Nanobody variants against a bacterial HAD-superfamily hydrolase

The target was a bacterial HAD-superfamily hydrolase, subfamily IA, variant 1.

Target sequence: MAKAVLFDLDGTLLDRDTSIKQFVAAQYDRLITHLNHISKANYISRFIELDCHGHVWKDKVYRELVAEFEIREVSWQALLQDYETQFQGHCVPFPFLVEMLTRLKQQGYSLGIVSNGLGTFQTRAIEGLGIQDYFEVILISEIEQVRKPQAEIFHRAAKRLGVIAKNSVFIGDHPEADIMGAKNVEMKAIWKRSLHWQEAKGADAIIDELDEIPSILQQFESSC

Starting nanobody, numbered sequentially along the chain: EVQLVESGGGLVKPGGSLRLSCAASGFTFSNFDMAWFRQAPGKEREFVSAISSGGKIVYADSVKGRFTISRDNAKNSLYLQMNSLRAEDTAVYYCAAFLFTLSYIGLDYWGQGTLVTVSS

This is the structural model for those sequences.
Amino acid sequence: MAKAVLFDLDGTLLDRDTSIKQFVAAQYDRLITHLNHISKANYISRFIELDCHGHVWKDKVYRELVAEFEIREVSWQALLQDYETQFQGHCVPFPFLVEMLTRLKQQGYSLGIVSNGLGTFQTRAIEGLGIQDYFEVILISEIEQVRKPQAEIFHRAAKRLGVIAKNSVFIGDHPEADIMGAKNVEMKAIWKRSLHWQEAKGADAIIDELDEIPSILQQFESSC
Amino acid sequence: EVQLVESGGGLVKPGGSLRLSCAASGFTFSNFDMAWFRQAPGKEREFVSAISSGGKIVYADSVKGRFTISRDNAKNSLYLQMNSLRAEDTAVYYCAAFLFTLSYIGLDYWGQGTLVTVSS
């Protein structure tokens, strides 16, 4: 049945919400002599609000923070550079990540990542999780010049793994980009439940934890 | 090799005093902002005090007036004089060094910590 498994990164393998909180807290601590007029709690909460779950470019977030908090001694460019280089050290995986990937490799699946995002930043996040060697292909939308849910990126990922889309499973948290996108190219789709979305119509299975994946893939094979 | 080695911790009664030291090596001490953080059992690490490379001093509200931070660039050393100690000051105290400029990736170095216990 399926010979390839493709993953979203943010919200699927990487616990981005936790990772962002950890990074921003650490950034505040490193810069305490410049940020001490702002409470740590206010800096963190305002960053998270402005970040809007990653939907706002970080140059815009830091420009807003610098203006709003009247940060005089550190530029928004310096804050952005710190984010781009230091977030890598704060990448928190979802539970069972390595165990799940190991089991899938042992079961003979070919693995890939398909991520919408900036090339260097997403590459650094994958390195920060320490999981790059599990994946035969990694597609990042900025590098590929196409993005989920466009059919081309799903077909390209499958082709680079040496399979066709209908012999592939896609696992993600975004109802539109991941689940609908994968279903539109006849992949099986597993939705990792997210607090940010109420449902993912068309998903072939729903998980809360990554360690549920191996048994679901075996179930997909049995029902063929 | 970068090292930050704290010393001077111990057991003290409420109202007492301790002086913490941090010996630094492996980097250009005078270029770094230096800081003390602490972590009580079951709590997150919290800021205590910092002194910038330029001499700007910052204190957490909970320690203002009781703690005094200083640095000696000639000796590559950071100090924290802790007076009027309270039970809530009980924690492992960490020395930290920070370098942040547009030309450098943000760097942070941390010591292993020294235990301060304030109890009757």

All structures and binding effects described here were computed, and none was measured in a laboratory.

Val58Tyr, in CDR2, was predicted to be deleterious relative to the starting design. Val58 had rested against target Asn36, and with tyrosine there the nanobody could not be placed reliably on the target. The ring may have been too large for the space that valine filled.

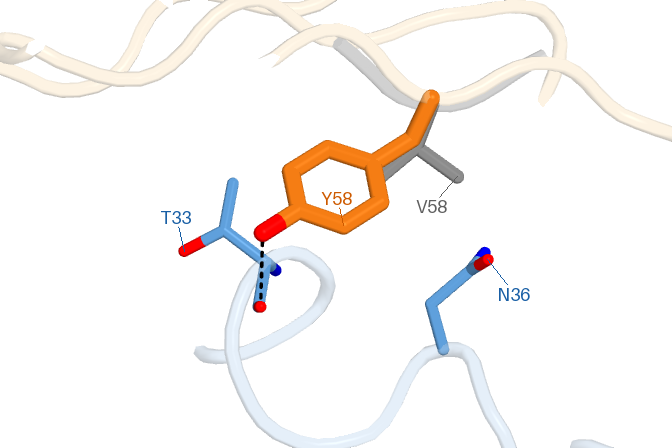
Val58Tyr, with the old side chain in gray, the new one in orange, and target Thr33 and Asn36 in blue. Only one of the repeated predictions is pictured each time, with dashes for its possible hydrogen bonds; the text follows the consensus of the predictions, so the two can differ.

Phe98Tyr, in CDR3, came out behind the starting design in the prediction. Phe98 had packed against target Asp29 and Arg30, in a helix. The mutation added only a hydroxyl, yet the variant had no dependable pose from which to read its effect.

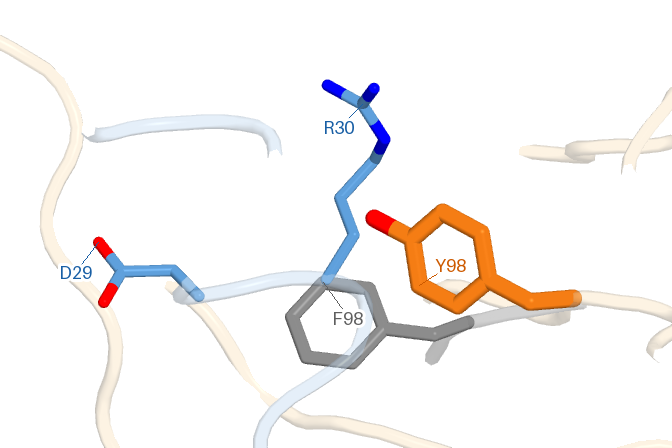
Phe98Tyr beside target Asp29 and Arg30.

Ile105Asp, also in CDR3, was computed to be unfavorable, so the start remained the working design. Ile105 had only grazed target Thr85 and Gln86, and the aspartate variant's placement was uncertain. Such light contacts did not explain the result.

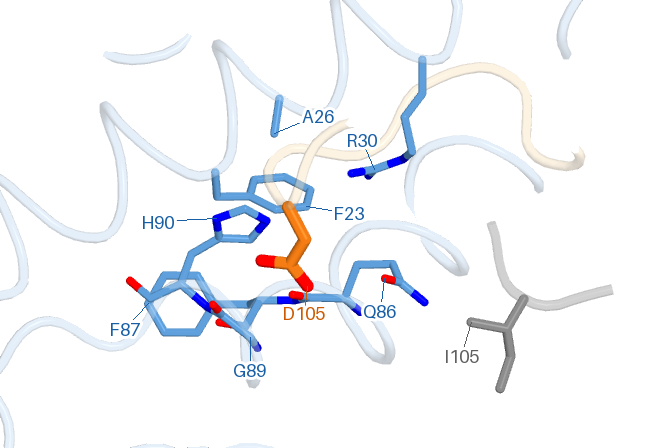
Ile105Asp overlaid on the earlier pose, with target Arg30, Gln86 and Phe87.

Ser103Tyr/Asp108Pro, both in CDR3, came out far ahead in the prediction and became the working design. Ser103 had made no consistent contact, whereas Tyr103 lay against target Ser75 and Gln77. Pro108 packed against target Arg30, as the aspartate had. The ring plausibly added contact surface while proline restrained the loop, but this variant could not separate the two effects.

The pose also shifted. Binder Asp33 gained a hydrogen bond to target His34, and binder Phe47 and Lys56 gained packing against target Asp29 and Thr33, respectively. Lys56 lost its salt bridge to target Glu73, while binder Phe98 moved off target Asp29 and binder Phe100 off target Ala78.

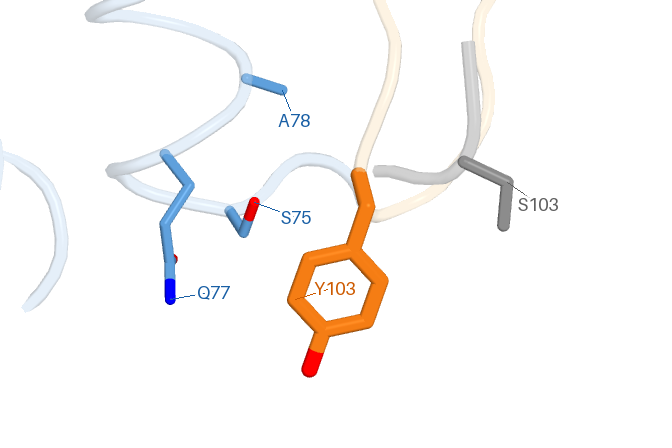
Ser103Tyr with target Ser75, Gln77 and Ala78, the old binder overlaid on the new pose.

Leu102Pro, in CDR3, was less likely to bind than the new working design, by the model. Proline kept the backbone hydrogen bonds to target Ser75 but gave up leucine's packing against target Val74 and Ser75. Binder Tyr103 and Pro108 also lost their packing, suggesting that a rigid residue here disturbed the rest of the loop.

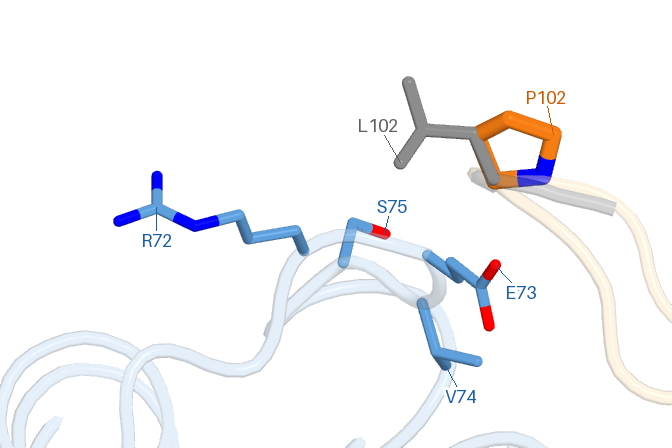
Leu102Pro alongside target Arg72, Glu73, Val74 and Ser75.

Leu107Pro was predicted to be beneficial and was carried forward. Either residue at this CDR3 position only brushed target Gln86, but neighboring binder Pro108 now packed against that glutamine. The benefit was probably indirect, with consecutive prolines holding the loop in a shape that suited the target.

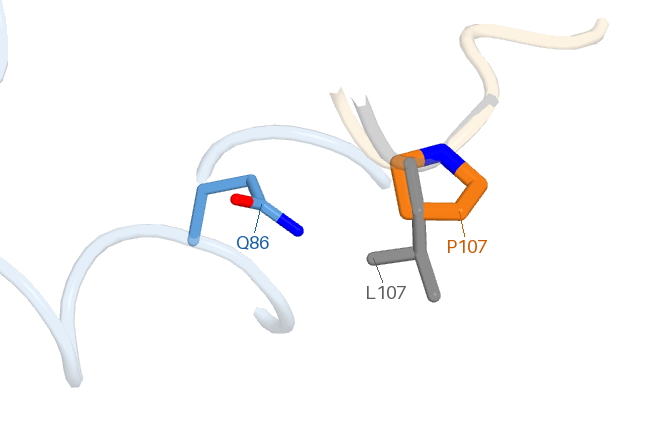
Leu107Pro near target Gln86.

Ile105Tyr was computed to be unfavorable. In the working design, Ile105 by now sat against target Leu31, Ala78, Leu79 and Asp82, with a backbone hydrogen bond to target Gln81. Tyrosine instead packed against target Ala78, Gln81 and Asp82 and hydrogen-bonded to Asp82 and Thr85. Binder Phe100 traded target Arg30 and His34 for Val74 and Asp82, binder Leu102 reached target Glu73, and binder Asp33 lost its hydrogen bond to target Thr33. Making room for the ring apparently cost more than the new contacts returned.

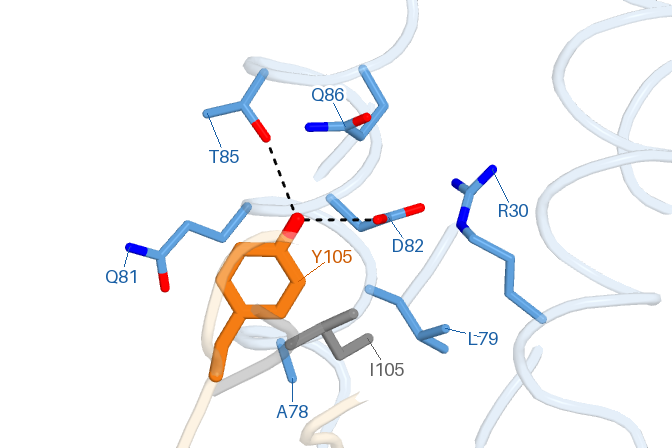
Ile105Tyr among target Ala78, Gln81, Asp82 and Thr85.

Ile105Thr was predicted to be neutral and was not kept. Threonine retained the packing against target Ala78 and Asp82 and the backbone bond to target Gln81, but no longer reached target Leu31 or Leu79. Those two hydrophobic contacts therefore seemed dispensable, at least with a compact side chain that branches near the backbone as isoleucine does.

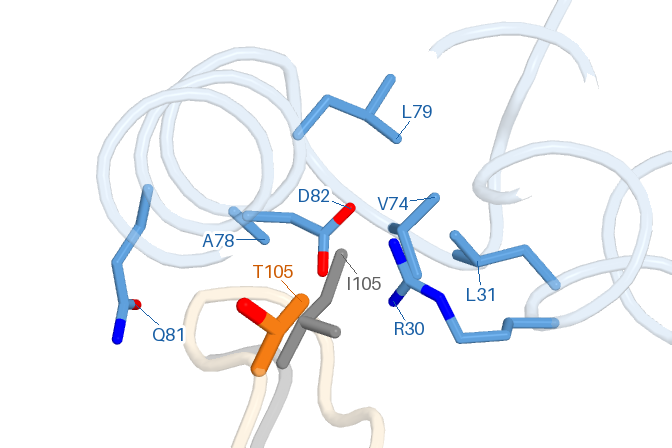
Ile105Thr with target Leu31, Ala78, Leu79, Gln81 and Asp82.

Phe100Gln/Ile105His came out far behind in the prediction. Phe100, in CDR3, had covered target Arg30, Leu31 and His34, and Ile105 had reached both target Leu31 and the helix carrying target Ala78. With both hydrophobic side chains replaced by polar ones, no reliable pose emerged, and this variant alone could not assign the loss to either mutation.

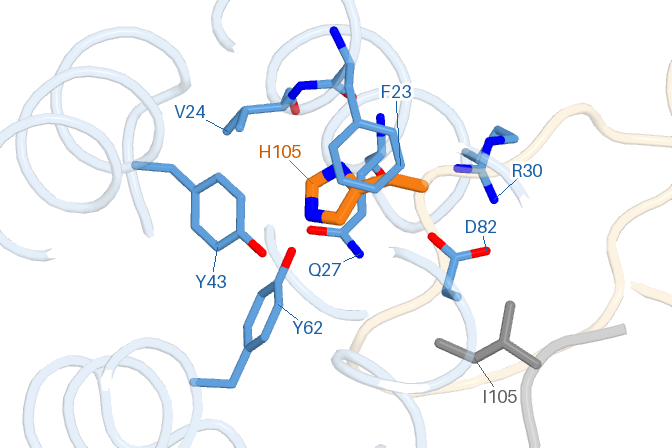
Ile105His overlaid on the earlier pose, with target Phe23, Gln27, Arg30 and Asp82.

Leu102Pro/Pro107Glu was predicted to be strongly deleterious. Pro102 again kept its backbone bonds to target Ser75 while losing leucine's packing, and binder Tyr103 slipped off that serine. Glu107 formed a hydrogen bond to target Gln86, which proline had only skimmed. The drop exceeded the earlier one for Leu102Pro alone, suggesting that replacing Pro107 carried its own cost despite the new bond.

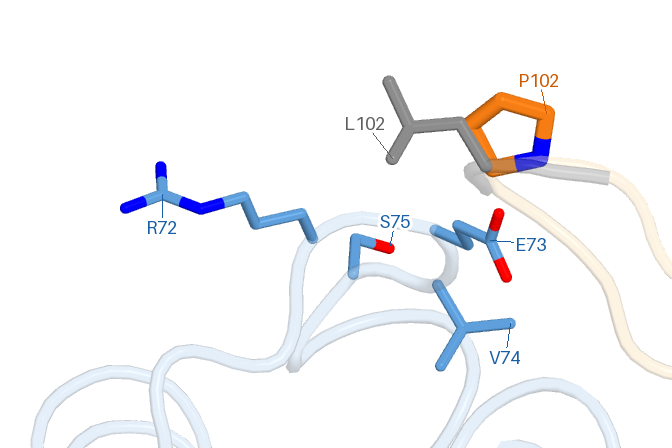
Leu102Pro in the double variant, with target Arg72 through Ser75.

Ser52Ala, in CDR2, came out about level in the prediction, and serine was retained. Both residues packed against target Thr33, so that contact did not appear to need the hydroxyl. Binder Asp33 lost its hydrogen bond to target His34 without an evident penalty.

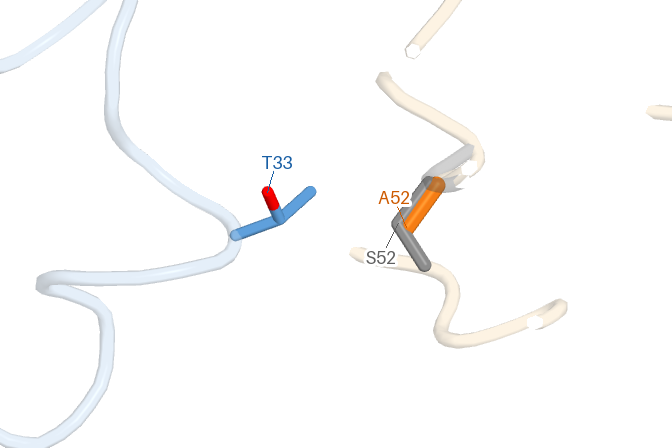
Ser52Ala next to target Thr33.

Ile105Val/Pro108Ser was much less likely to bind, by the model. Valine shortened the side chain that had reached target Leu31 and Leu79, and serine replaced the ring that had lain against target Arg30 and Gln86. The variant could not be positioned with confidence. Since the similarly shaped threonine had been tolerated at binder position 105, losing Pro108 was the likelier cause, though neither mutation was tested alone.

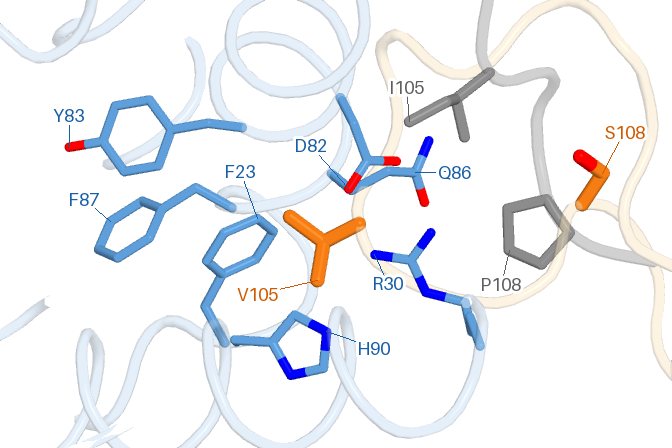
Ile105Val/Pro108Ser overlaid on the earlier pose, with target Arg30, Asp82, Tyr83 and Gln86.

Phe98Tyr, now made in the current working design, was computed to be unfavorable again. This time the tyrosine could be seen packing against target Arg30, as phenylalanine did, while binder Pro108 lost contact with target Gln86. The results in both backgrounds suggested that this site suited a ring without a polar tip.

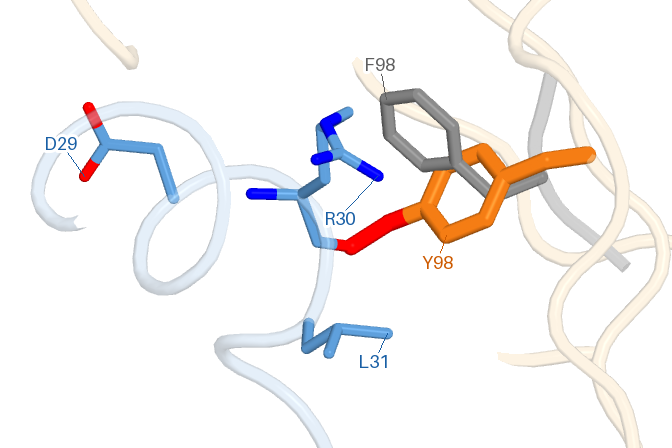
Phe98Tyr with target Asp29, Arg30 and Leu31.

Ile105His on its own was predicted to be strongly deleterious. Histidine packed against target Gln81 and Asp82 and hydrogen-bonded to the Asp82 backbone, but lost isoleucine's contacts with target Leu31, Ala78 and Leu79. Binder Phe100 also came off target His34, as it had with Tyr105, so a ring here seemed to fit poorly and unsettle nearby packing. This mutation could have been enough to account for the Phe100Gln/Ile105His result, leaving the effect of Gln100 unknown.

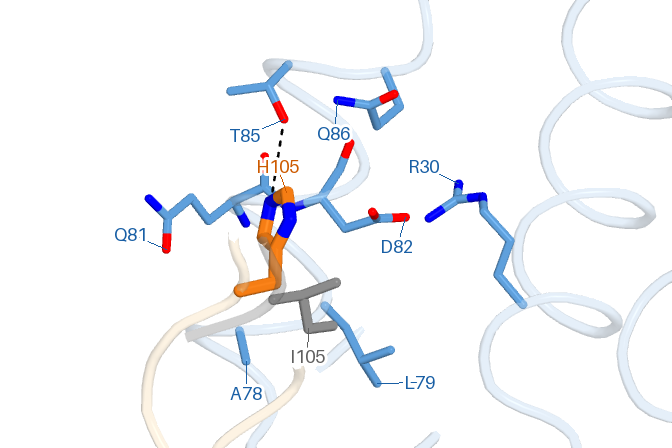
Ile105His among target Ala78, Leu79, Gln81 and Asp82.

Phe100Ile was computed to be favorable and entered the working design. Isoleucine kept the packing against target Leu31 and His34 and dropped the contact with target Arg30. A smaller aliphatic side chain may have fitted this helix face more comfortably, but no added contact explained the gain.

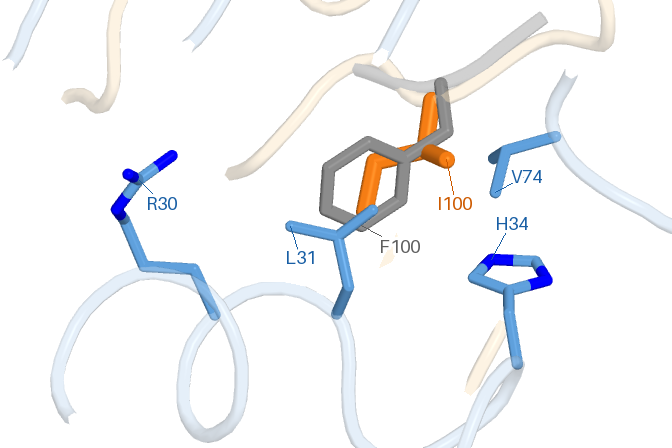
Phe100Ile with target Arg30, Leu31, His34 and Val74.

Leu102Arg was about as likely to bind as the working design, by the model, and leucine stayed. Arginine preserved the backbone bonds to target Ser75 and exchanged packing against target Val74 and Ser75 for a hydrogen bond to the backbone of target Arg72. Unlike proline, it left the other CDR3 contacts intact, which may be why it was tolerated.

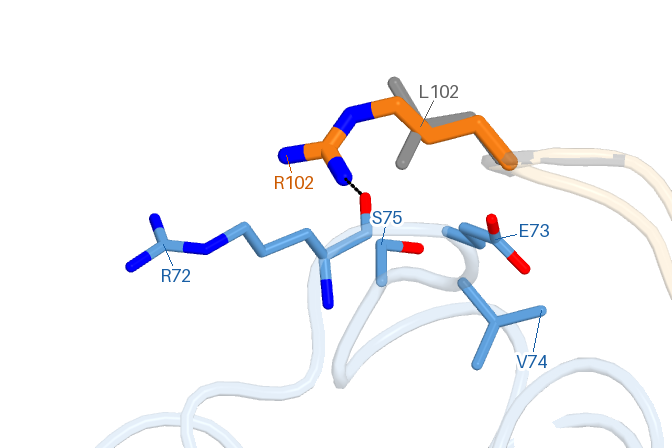
Leu102Arg alongside target Arg72, Glu73, Val74 and Ser75.

Leu102Arg/Pro108Asp came out far behind in the prediction, with no trustworthy pose. Because Leu102Arg alone had been neutral, the loss pointed to the return of aspartate at binder position 108. Proline's packing against target Arg30 and Gln86, or its restraint of the backbone, appeared to matter more than a negative charge near that target arginine.

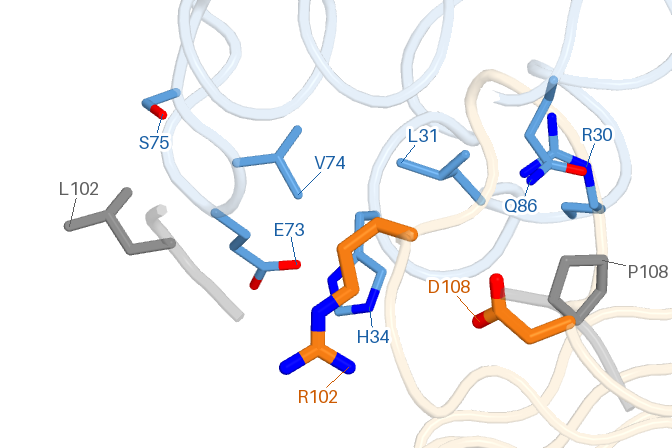
Leu102Arg/Pro108Asp overlaid on the earlier pose, with target Arg30, Val74, Ser75 and Gln86.

The best design overall carried Phe100Ile/Ser103Tyr/Leu107Pro/Asp108Pro, all in CDR3. It came out far ahead of the start in the prediction, and its interface was modelled with confidence.

Final sequence: EVQLVESGGGLVKPGGSLRLSCAASGFTFSNFDMAWFRQAPGKEREFVSAISSGGKIVYADSVKGRFTISRDNAKNSLYLQMNSLRAEDTAVYYCAAFLITLYYIGPPYWGQGTLVTVSS

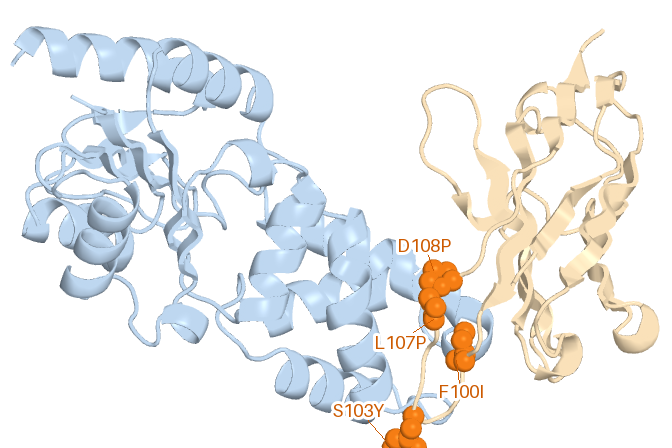
The final complex, with the target in pale blue, the binder in pale orange, and the side chains changed from the start as orange spheres.

The predictions favored a binder whose CDR3 spanned the target's helical surfaces around Arg30 and Ala78 and its loop at Ser75. On the binder, that meant Phe98 against target Arg30, a hydrophobic Ile100 against target Leu31 and His34, and a compact branched residue, isoleucine or threonine, at position 105. Binder position 102 bonded to target Ser75 through its backbone and accepted leucine or arginine. Prolines were preferred at binder positions 107 and 108, alongside Tyr103, whose separate contribution was untested. Outside CDR3, binder Asp33 and Lys56 supplied hydrogen bonds, and Phe37, Phe47, Val58 and a small residue at 52 supplied packing, along the target stretch from Asp29 to Asn36.

The predictions disfavored tyrosine at binder positions 58 and 98, proline at 102, and tyrosine, histidine or aspartate at 105, as well as every variant that removed Pro107 or Pro108. New hydrogen bonds did not compensate in variants that disturbed the surrounding CDR3 packing.